User: The target is a DUF4325 domain-containing protein from Treponema.

Target sequence: MEYQMDKYGTNITNEEVTSKLSNDIMKIINDTKDEIITLNFGNIKLLSTIAARSIFKPIADKYNLEKMFQRIEMLNVEKDLRVILNHALNSLVSET

Starting minibinder: MSRILEFVEEERAIAEGFLKDPKNPEFNLSEEYRRRQIAFFNEELKTGNAEERAAIREFIPLLYRAIAVLRALNQ

In silico complex, binder last:
Amino acid sequence: MEYQMDKYGTNITNEEVTSKLSNDIMKIINDTKDEIITLNFGNIKLLSTIAARSIFKPIADKYNLEKMFQRIEMLNVEKDLRVILNHALNSLVSET
Amino acid sequence: MSRILEFVEEERAIAEGFLKDPKNPEFNLSEEYRRRQIAFFNEELKTGNAEERAAIREFIPLLYRAIAVLRALNQ
């Protein structure tokens, strides 16, 4: 199942956007059993480290980090976004 | 702390890491991406409080410095 990360805009830098994205993704995880949820970053222009952490932390808190990564794949993550996502996700691993 | 101040703090750490170790891919954001950051923060200046504006004004020169280093490395 593919989810478009640009659903609420191409810049993911504020709480309103991250809350909506996080809630949408959590609902899909909860409503499906074993399906992989593919997050498509293809049209994302800007992603802050804080925003990326804000999307994934509530999911990791609810489903633990290992189960979250078993259910989530990321698509079209260009080099710059990969740098940001690595910082955000590594900080989550350190906290758990 | 405001969301803008947290954003600046986190991205400053990445930019400073790059300037300290430009060959480390962990900090290597492209010139195009850093120009997107600059554009974003210039828009935030329009609505930021005094503390937020001061932080942005201090941060933007660091982004330009990172771009200058990237350009030097690509020659």

Model: All structures and binding outcomes here come from computation, not from measurement.

User: What does R3E do in the binder's first helix?

Model: It ranks higher than the starting design and becomes the parent. R3 formed a salt bridge with the target's E15. E3 instead lies against target N14 and hydrogen-bonds to the backbone of E15, while binder Y33 loses contact with target L81. The new contacts may outweigh the cost of bringing two negative charges together.

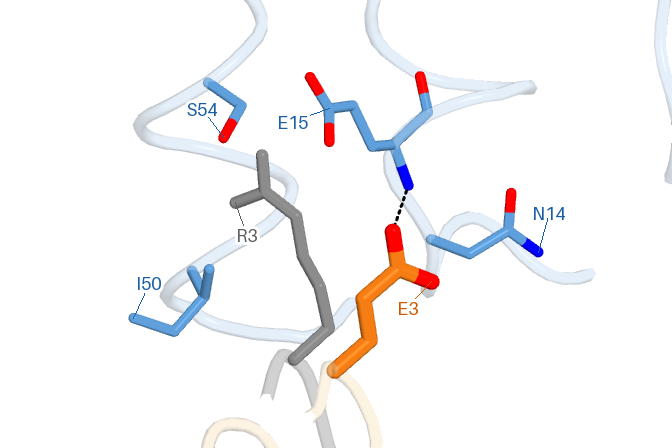
R3E beside target N14, E15, I50 and S54, with the old side chain gray, the new one orange and target residues blue. Only one of the repeated predictions is pictured each time, with dashes for its possible hydrogen bonds; the text goes by what most predictions agree on, which may be fewer bonds.

User: What about E26D, in the binder's loop?

Model: This variant ranks far lower, so the parent stays. E26 rested against target H87 and hydrogen-bonded to it through its own backbone; the shorter D26 keeps only the bond. Binder R36 gains a salt bridge with target E78, but binder E11 loses its hydrogen bonds to target T49, and binder I14 leaves H87. Such scattered changes suggest a shifted pose, which may matter more than the shorter side chain.

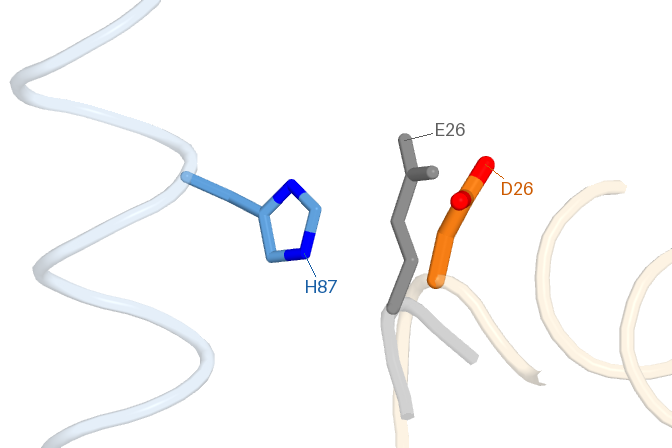
E26D near target H87, with the old binder laid onto the new pose.

User: How does F7I fare in the first helix?

Model: It is superior by the score, and I7 is carried forward. Isoleucine touches target T13 and S48, just as phenylalanine did. A smaller, branched hydrophobic side chain may fit there more comfortably, though the unchanged contacts do not explain the gain.

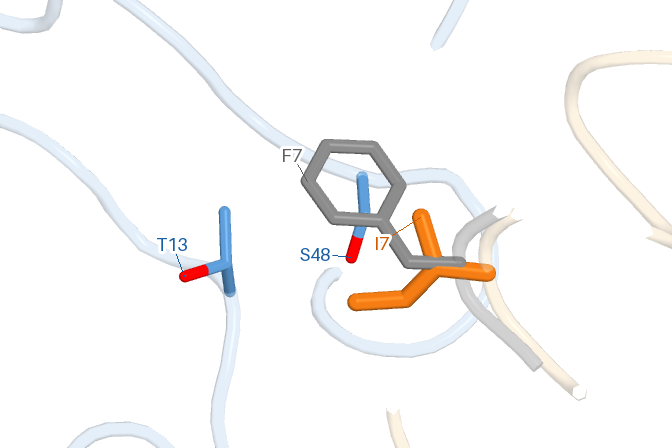
F7I with target T13 and S48.

User: And I7P at the same position?

Model: Proline ranks far lower, and I7 stays. P7 touches target I50 in place of T13 and S48. Binder E3 also loses its contact with target N14 and its bond to the E15 backbone, and binder E10 leaves I50. Proline cannot donate a helical backbone hydrogen bond, so it probably distorts this stretch and displaces its neighbors.

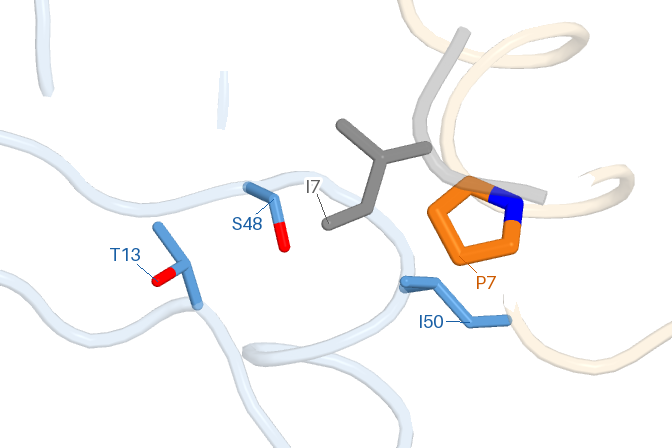
I7P among target T13, S48 and I50.

User: What happens with Y33T in the binder's second helix?

Model: The variant is far inferior by the score and is dropped. Y33 lay against target L46, D80 and I84 and hydrogen-bonded to the backbone of L47. T33 reaches only D80, with which it forms a hydrogen bond. That bond seems a poor exchange for a ring covering the hydrophobic L46 and I84.

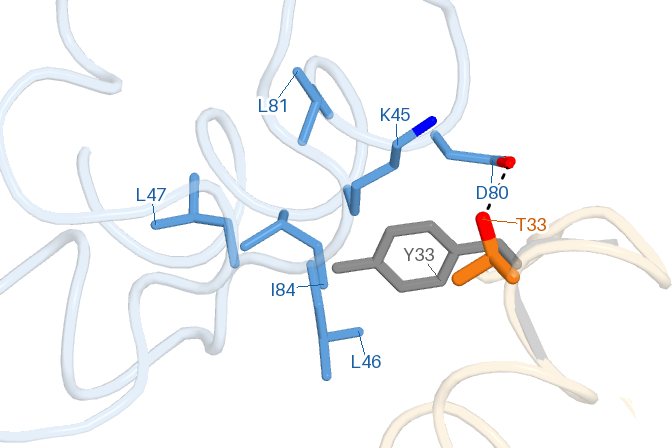
Y33T with target K45, L46, L47, D80, L81 and I84.

User: What does E10Q do in the first helix?

Model: It ranks about level with the parent, which keeps E10. The glutamate touched target T49 and I50 and formed a salt bridge with R53, whereas neutral Q10 retains only the I50 contact. The salt bridge apparently adds little, perhaps because water competes for the charged groups.

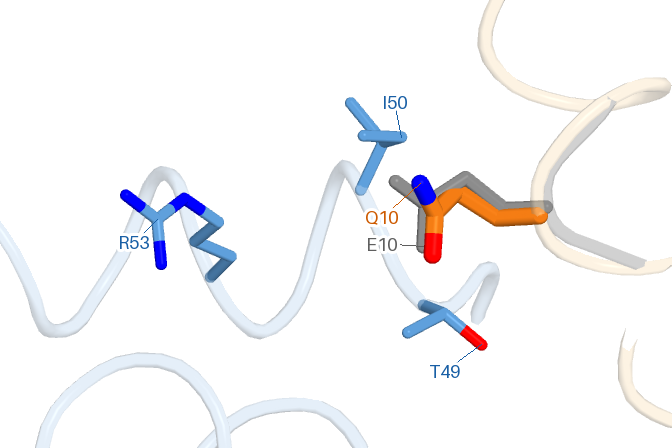
E10Q beside target T49, I50 and R53.

User: And E10F?

Model: This one ranks higher, giving a new parent, R3E+F7I+E10F. F10 gives up the salt bridge but lies against target T49, I50 and R53. Elsewhere, binder Y33 regains target L81 and binder E6 loses its contact with I50. A nonpolar side chain plausibly covers I50 and the methyl group of T49 better than a charged one does.

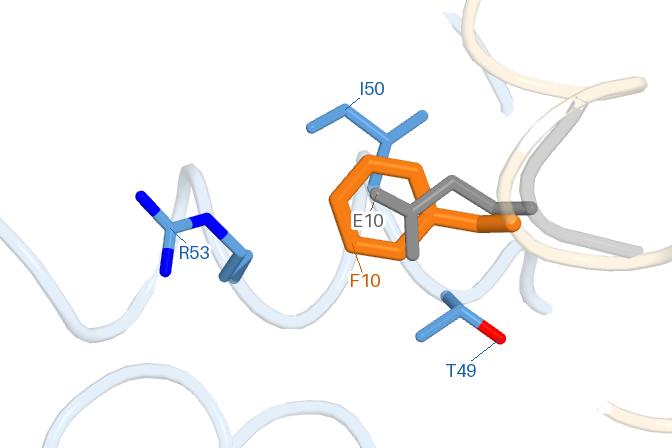
E10F beside target T49, I50 and R53.

User: What if the loop's charge changes with E26K?

Model: The ranking hardly moves, and E26 stays. Like glutamate, K26 rests against target H87 and bonds to it through the backbone, although binder Y33 slips away from target L81. A backbone bond needs no particular charge, which may be why the reversal is tolerated.

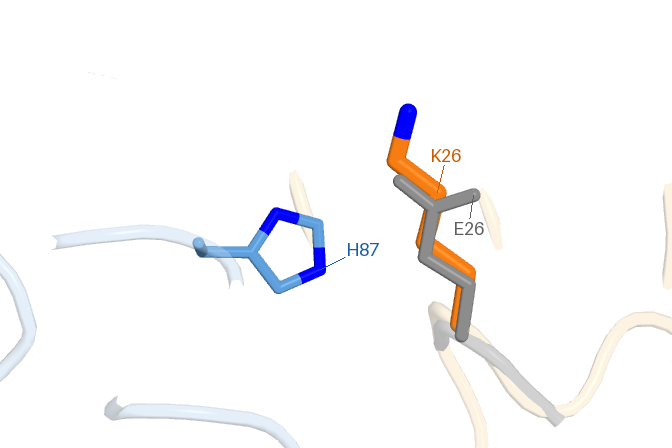
E26K near target H87.

User: How does P25E, next door in the loop, compare?

Model: It is about equal by the score, so the parent is unchanged. Both P25 and E25 only graze target V83. The position is at the fringe of the interface, and the loop does not appear to depend on proline's rigidity.

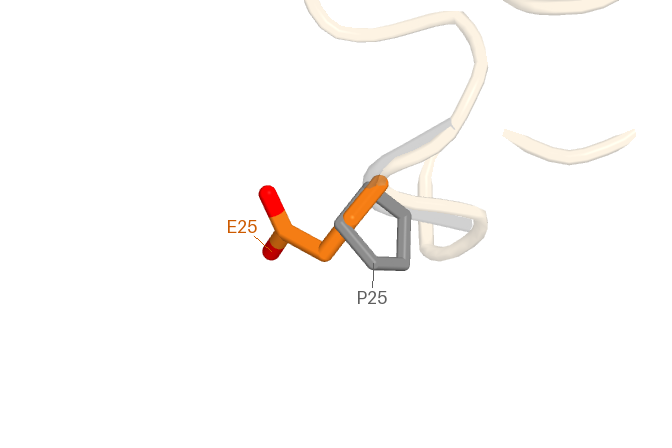
P25E, with no target residue close enough to be drawn.

User: What about F40S in the second helix?

Model: Serine ranks lower, and F40 is kept. The ring lay against target T13 and L46, while S40 just brushes L46. Binder I7 moves from T13 to target I50, and binder Y33 loses target L81. Binder E3 and R36 pick up contacts with target E15 and L46, respectively, but these apparently cannot replace the cover of a large hydrophobic side chain.

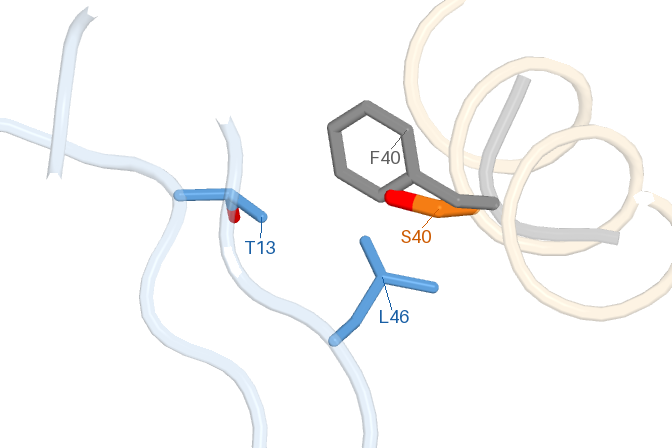
F40S with target T13 and L46.

User: How does E11L do in the first helix?

Model: By the score it is far inferior, so E11 remains. The glutamate hydrogen-bonded to both the side chain and the backbone of target T49. Leucine can make neither bond and only skims T49 and I84. Binder I7 gains target I50 and binder E3 moves away from the charge of target E15, yet leaving T49's polar groups without their partner probably costs much more.

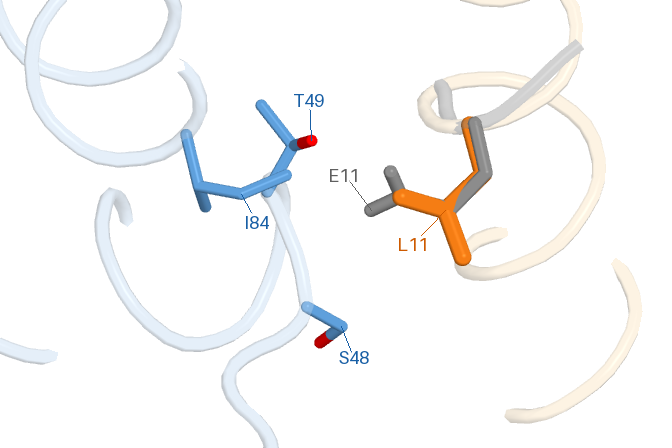
E11L with target S48, T49 and I84.

User: What does E26D do on the present parent?

Model: Here it ranks about the same, and it is not adopted. D26 again keeps the backbone bond to target H87 and loses the side-chain contact. Binder E3 gains a contact with target E15, and binder F10 loses target R53. This time binder E11 keeps its bonds to target T49 and binder I14 stays on H87, suggesting that the earlier drop reflected the wider rearrangement more than a need for glutamate.

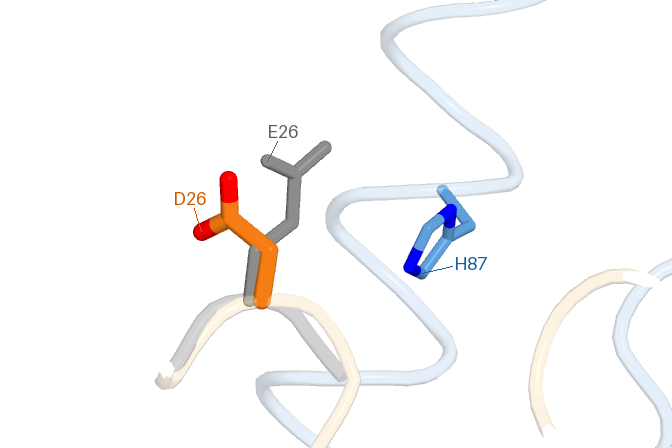
E26D near target H87.

User: And Y33F in the second helix?

Model: The score shows no real difference, and Y33 stays. Without the hydroxyl, F33 loses the bond to the target's L47 backbone, along with the L81 contact, but still lies against L46, D80 and I84. Set beside the threonine variant, this points to the ring as the important part of tyrosine.

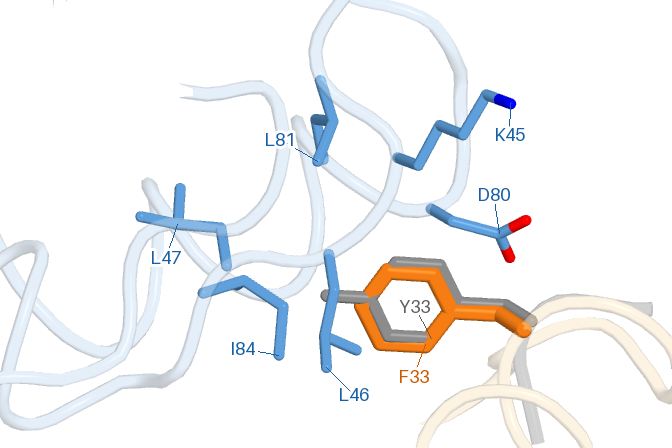
Y33F with target K45, L46, L47, D80, L81 and I84.

User: What comes of F27Y in the loop?

Model: It ranks alongside the parent, which keeps F27. Either ring rests against target H87. The added hydroxyl finds no hydrogen-bond partner on the target, so it seems neither to help nor to obstruct.

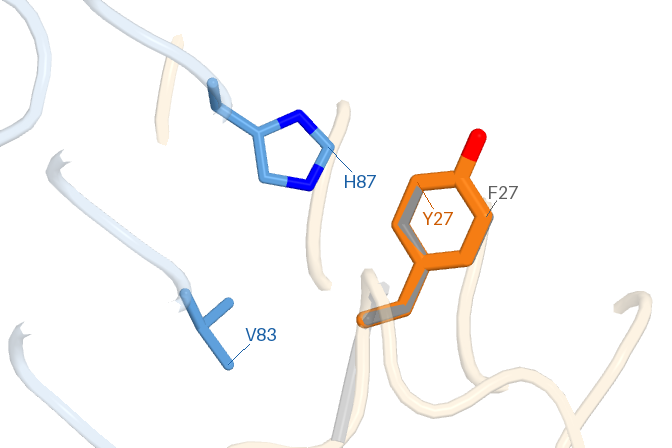
F27Y near target V83 and H87.

User: How about Y33K?

Model: Lysine ranks far lower and is discarded. Y33 sat among target L46, D80, L81 and I84 and bonded to the L47 backbone. With K33 the complex cannot be modelled reliably, so its contacts are unknown. A flexible, charged side chain is probably a poor substitute for a ring in this largely hydrophobic site, even with the acidic D80 nearby.

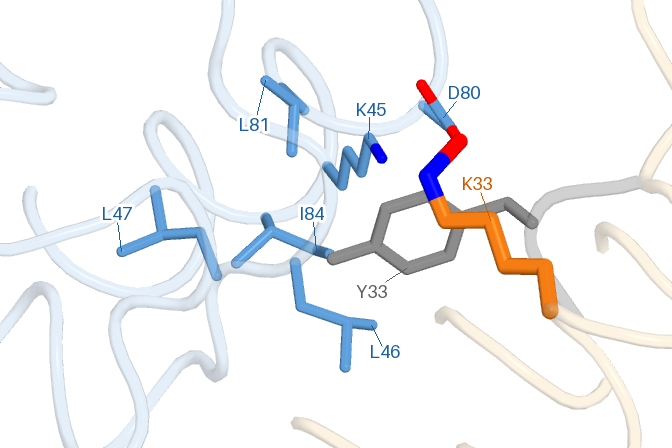
Y33K with target K45, L46, L47, D80, L81 and I84.

User: What does F10M do in the first helix?

Model: The two are roughly tied by the score, and F10 is retained. M10 keeps the contacts with target T49 and I50 but loses R53. Together with the glutamate and glutamine results, this suggests that nonpolar cover of T49 and I50 is what counts, with no strict need for a ring or for contact with R53.

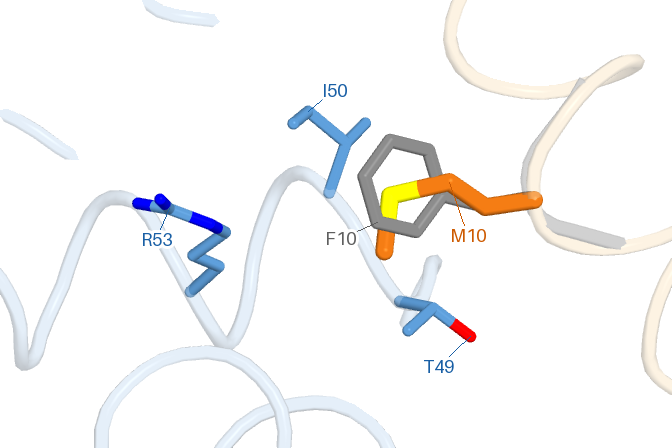
F10M beside target T49, I50 and R53.

User: And F40E in the second helix?

Model: That replacement ranks far lower, leaving F40 in place. Where the ring lay against target T13 and L46, E40 hydrogen-bonds to T13 and still touches L46. As with serine, binder I7 trades T13 for target I50, binder Y33 loses target L81, and binder E3 gains a contact with target E15. Both polar replacements lose ground, and glutamate may pay an extra price for holding a charge against L46.

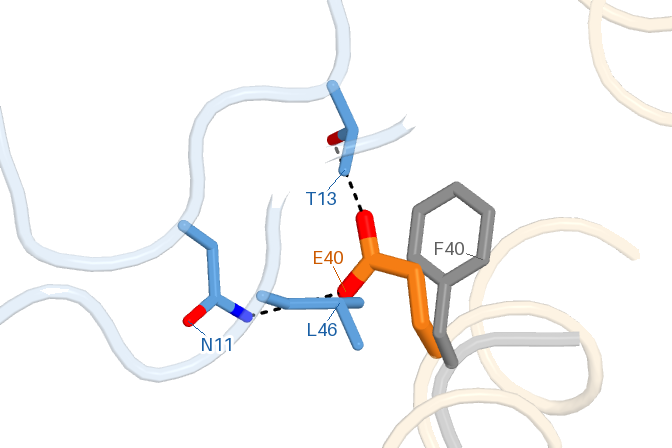
F40E with target N11, T13 and L46.

User: What is the effect of E6H in the first helix?

Model: The ranking is essentially unchanged, so the parent keeps E6. The glutamate only grazed target I50, whereas H6 rests against it, and binder I7 now reaches it too. With binder F10 already covering I50, further contact there may have little to add.

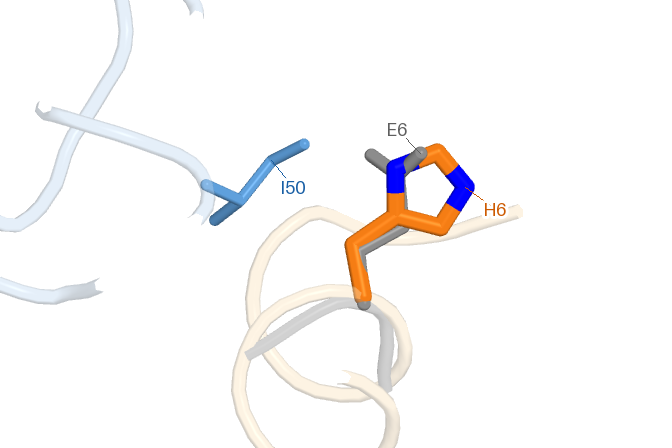
E6H beside target I50.

User: Which design is best overall?

Model: R3E+F7I+E10F ranks far higher than the starting design, and its interface is predicted with confidence. All three replacements are in the binder's first helix.

Final sequence: MSEILEIVEFERAIAEGFLKDPKNPEFNLSEEYRRRQIAFFNEELKTGNAEERAAIREFIPLLYRAIAVLRALNQ

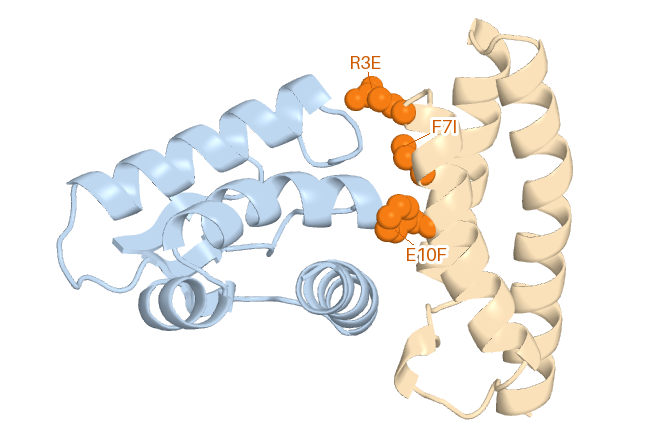
The whole final complex, with the target pale blue, the binder pale orange and the side chains that differ from the start as orange spheres.

User: What does this target want from a binder?

Model: The predictions favor hydrophobic cover around a specific polar contact. Binder position 33 wants an aromatic ring, Y or F, against target L46, D80 and I84, and position 40 does best with F against target T13 and L46. Position 10 suits a sizeable nonpolar side chain, F or M, over target T49 and I50. At position 7, isoleucine is preferred to phenylalanine beside target T13 and S48. The key polar contact appears to be binder E11 bonding to target T49, and glutamate is favored over arginine at position 3, by target N14 and E15.

Binder positions 6, 25 and 27 tolerate the replacements tried, and position 26 accepts lysine, though aspartate there depends on the parent. Binder I14, N28, L29, S30 and R36 also contact the target in the final model, but their importance is untested.

The predictions argue against proline at binder position 7, leucine at 11, and small polar or charged side chains at 33 and 40, even when these offer a new hydrogen bond.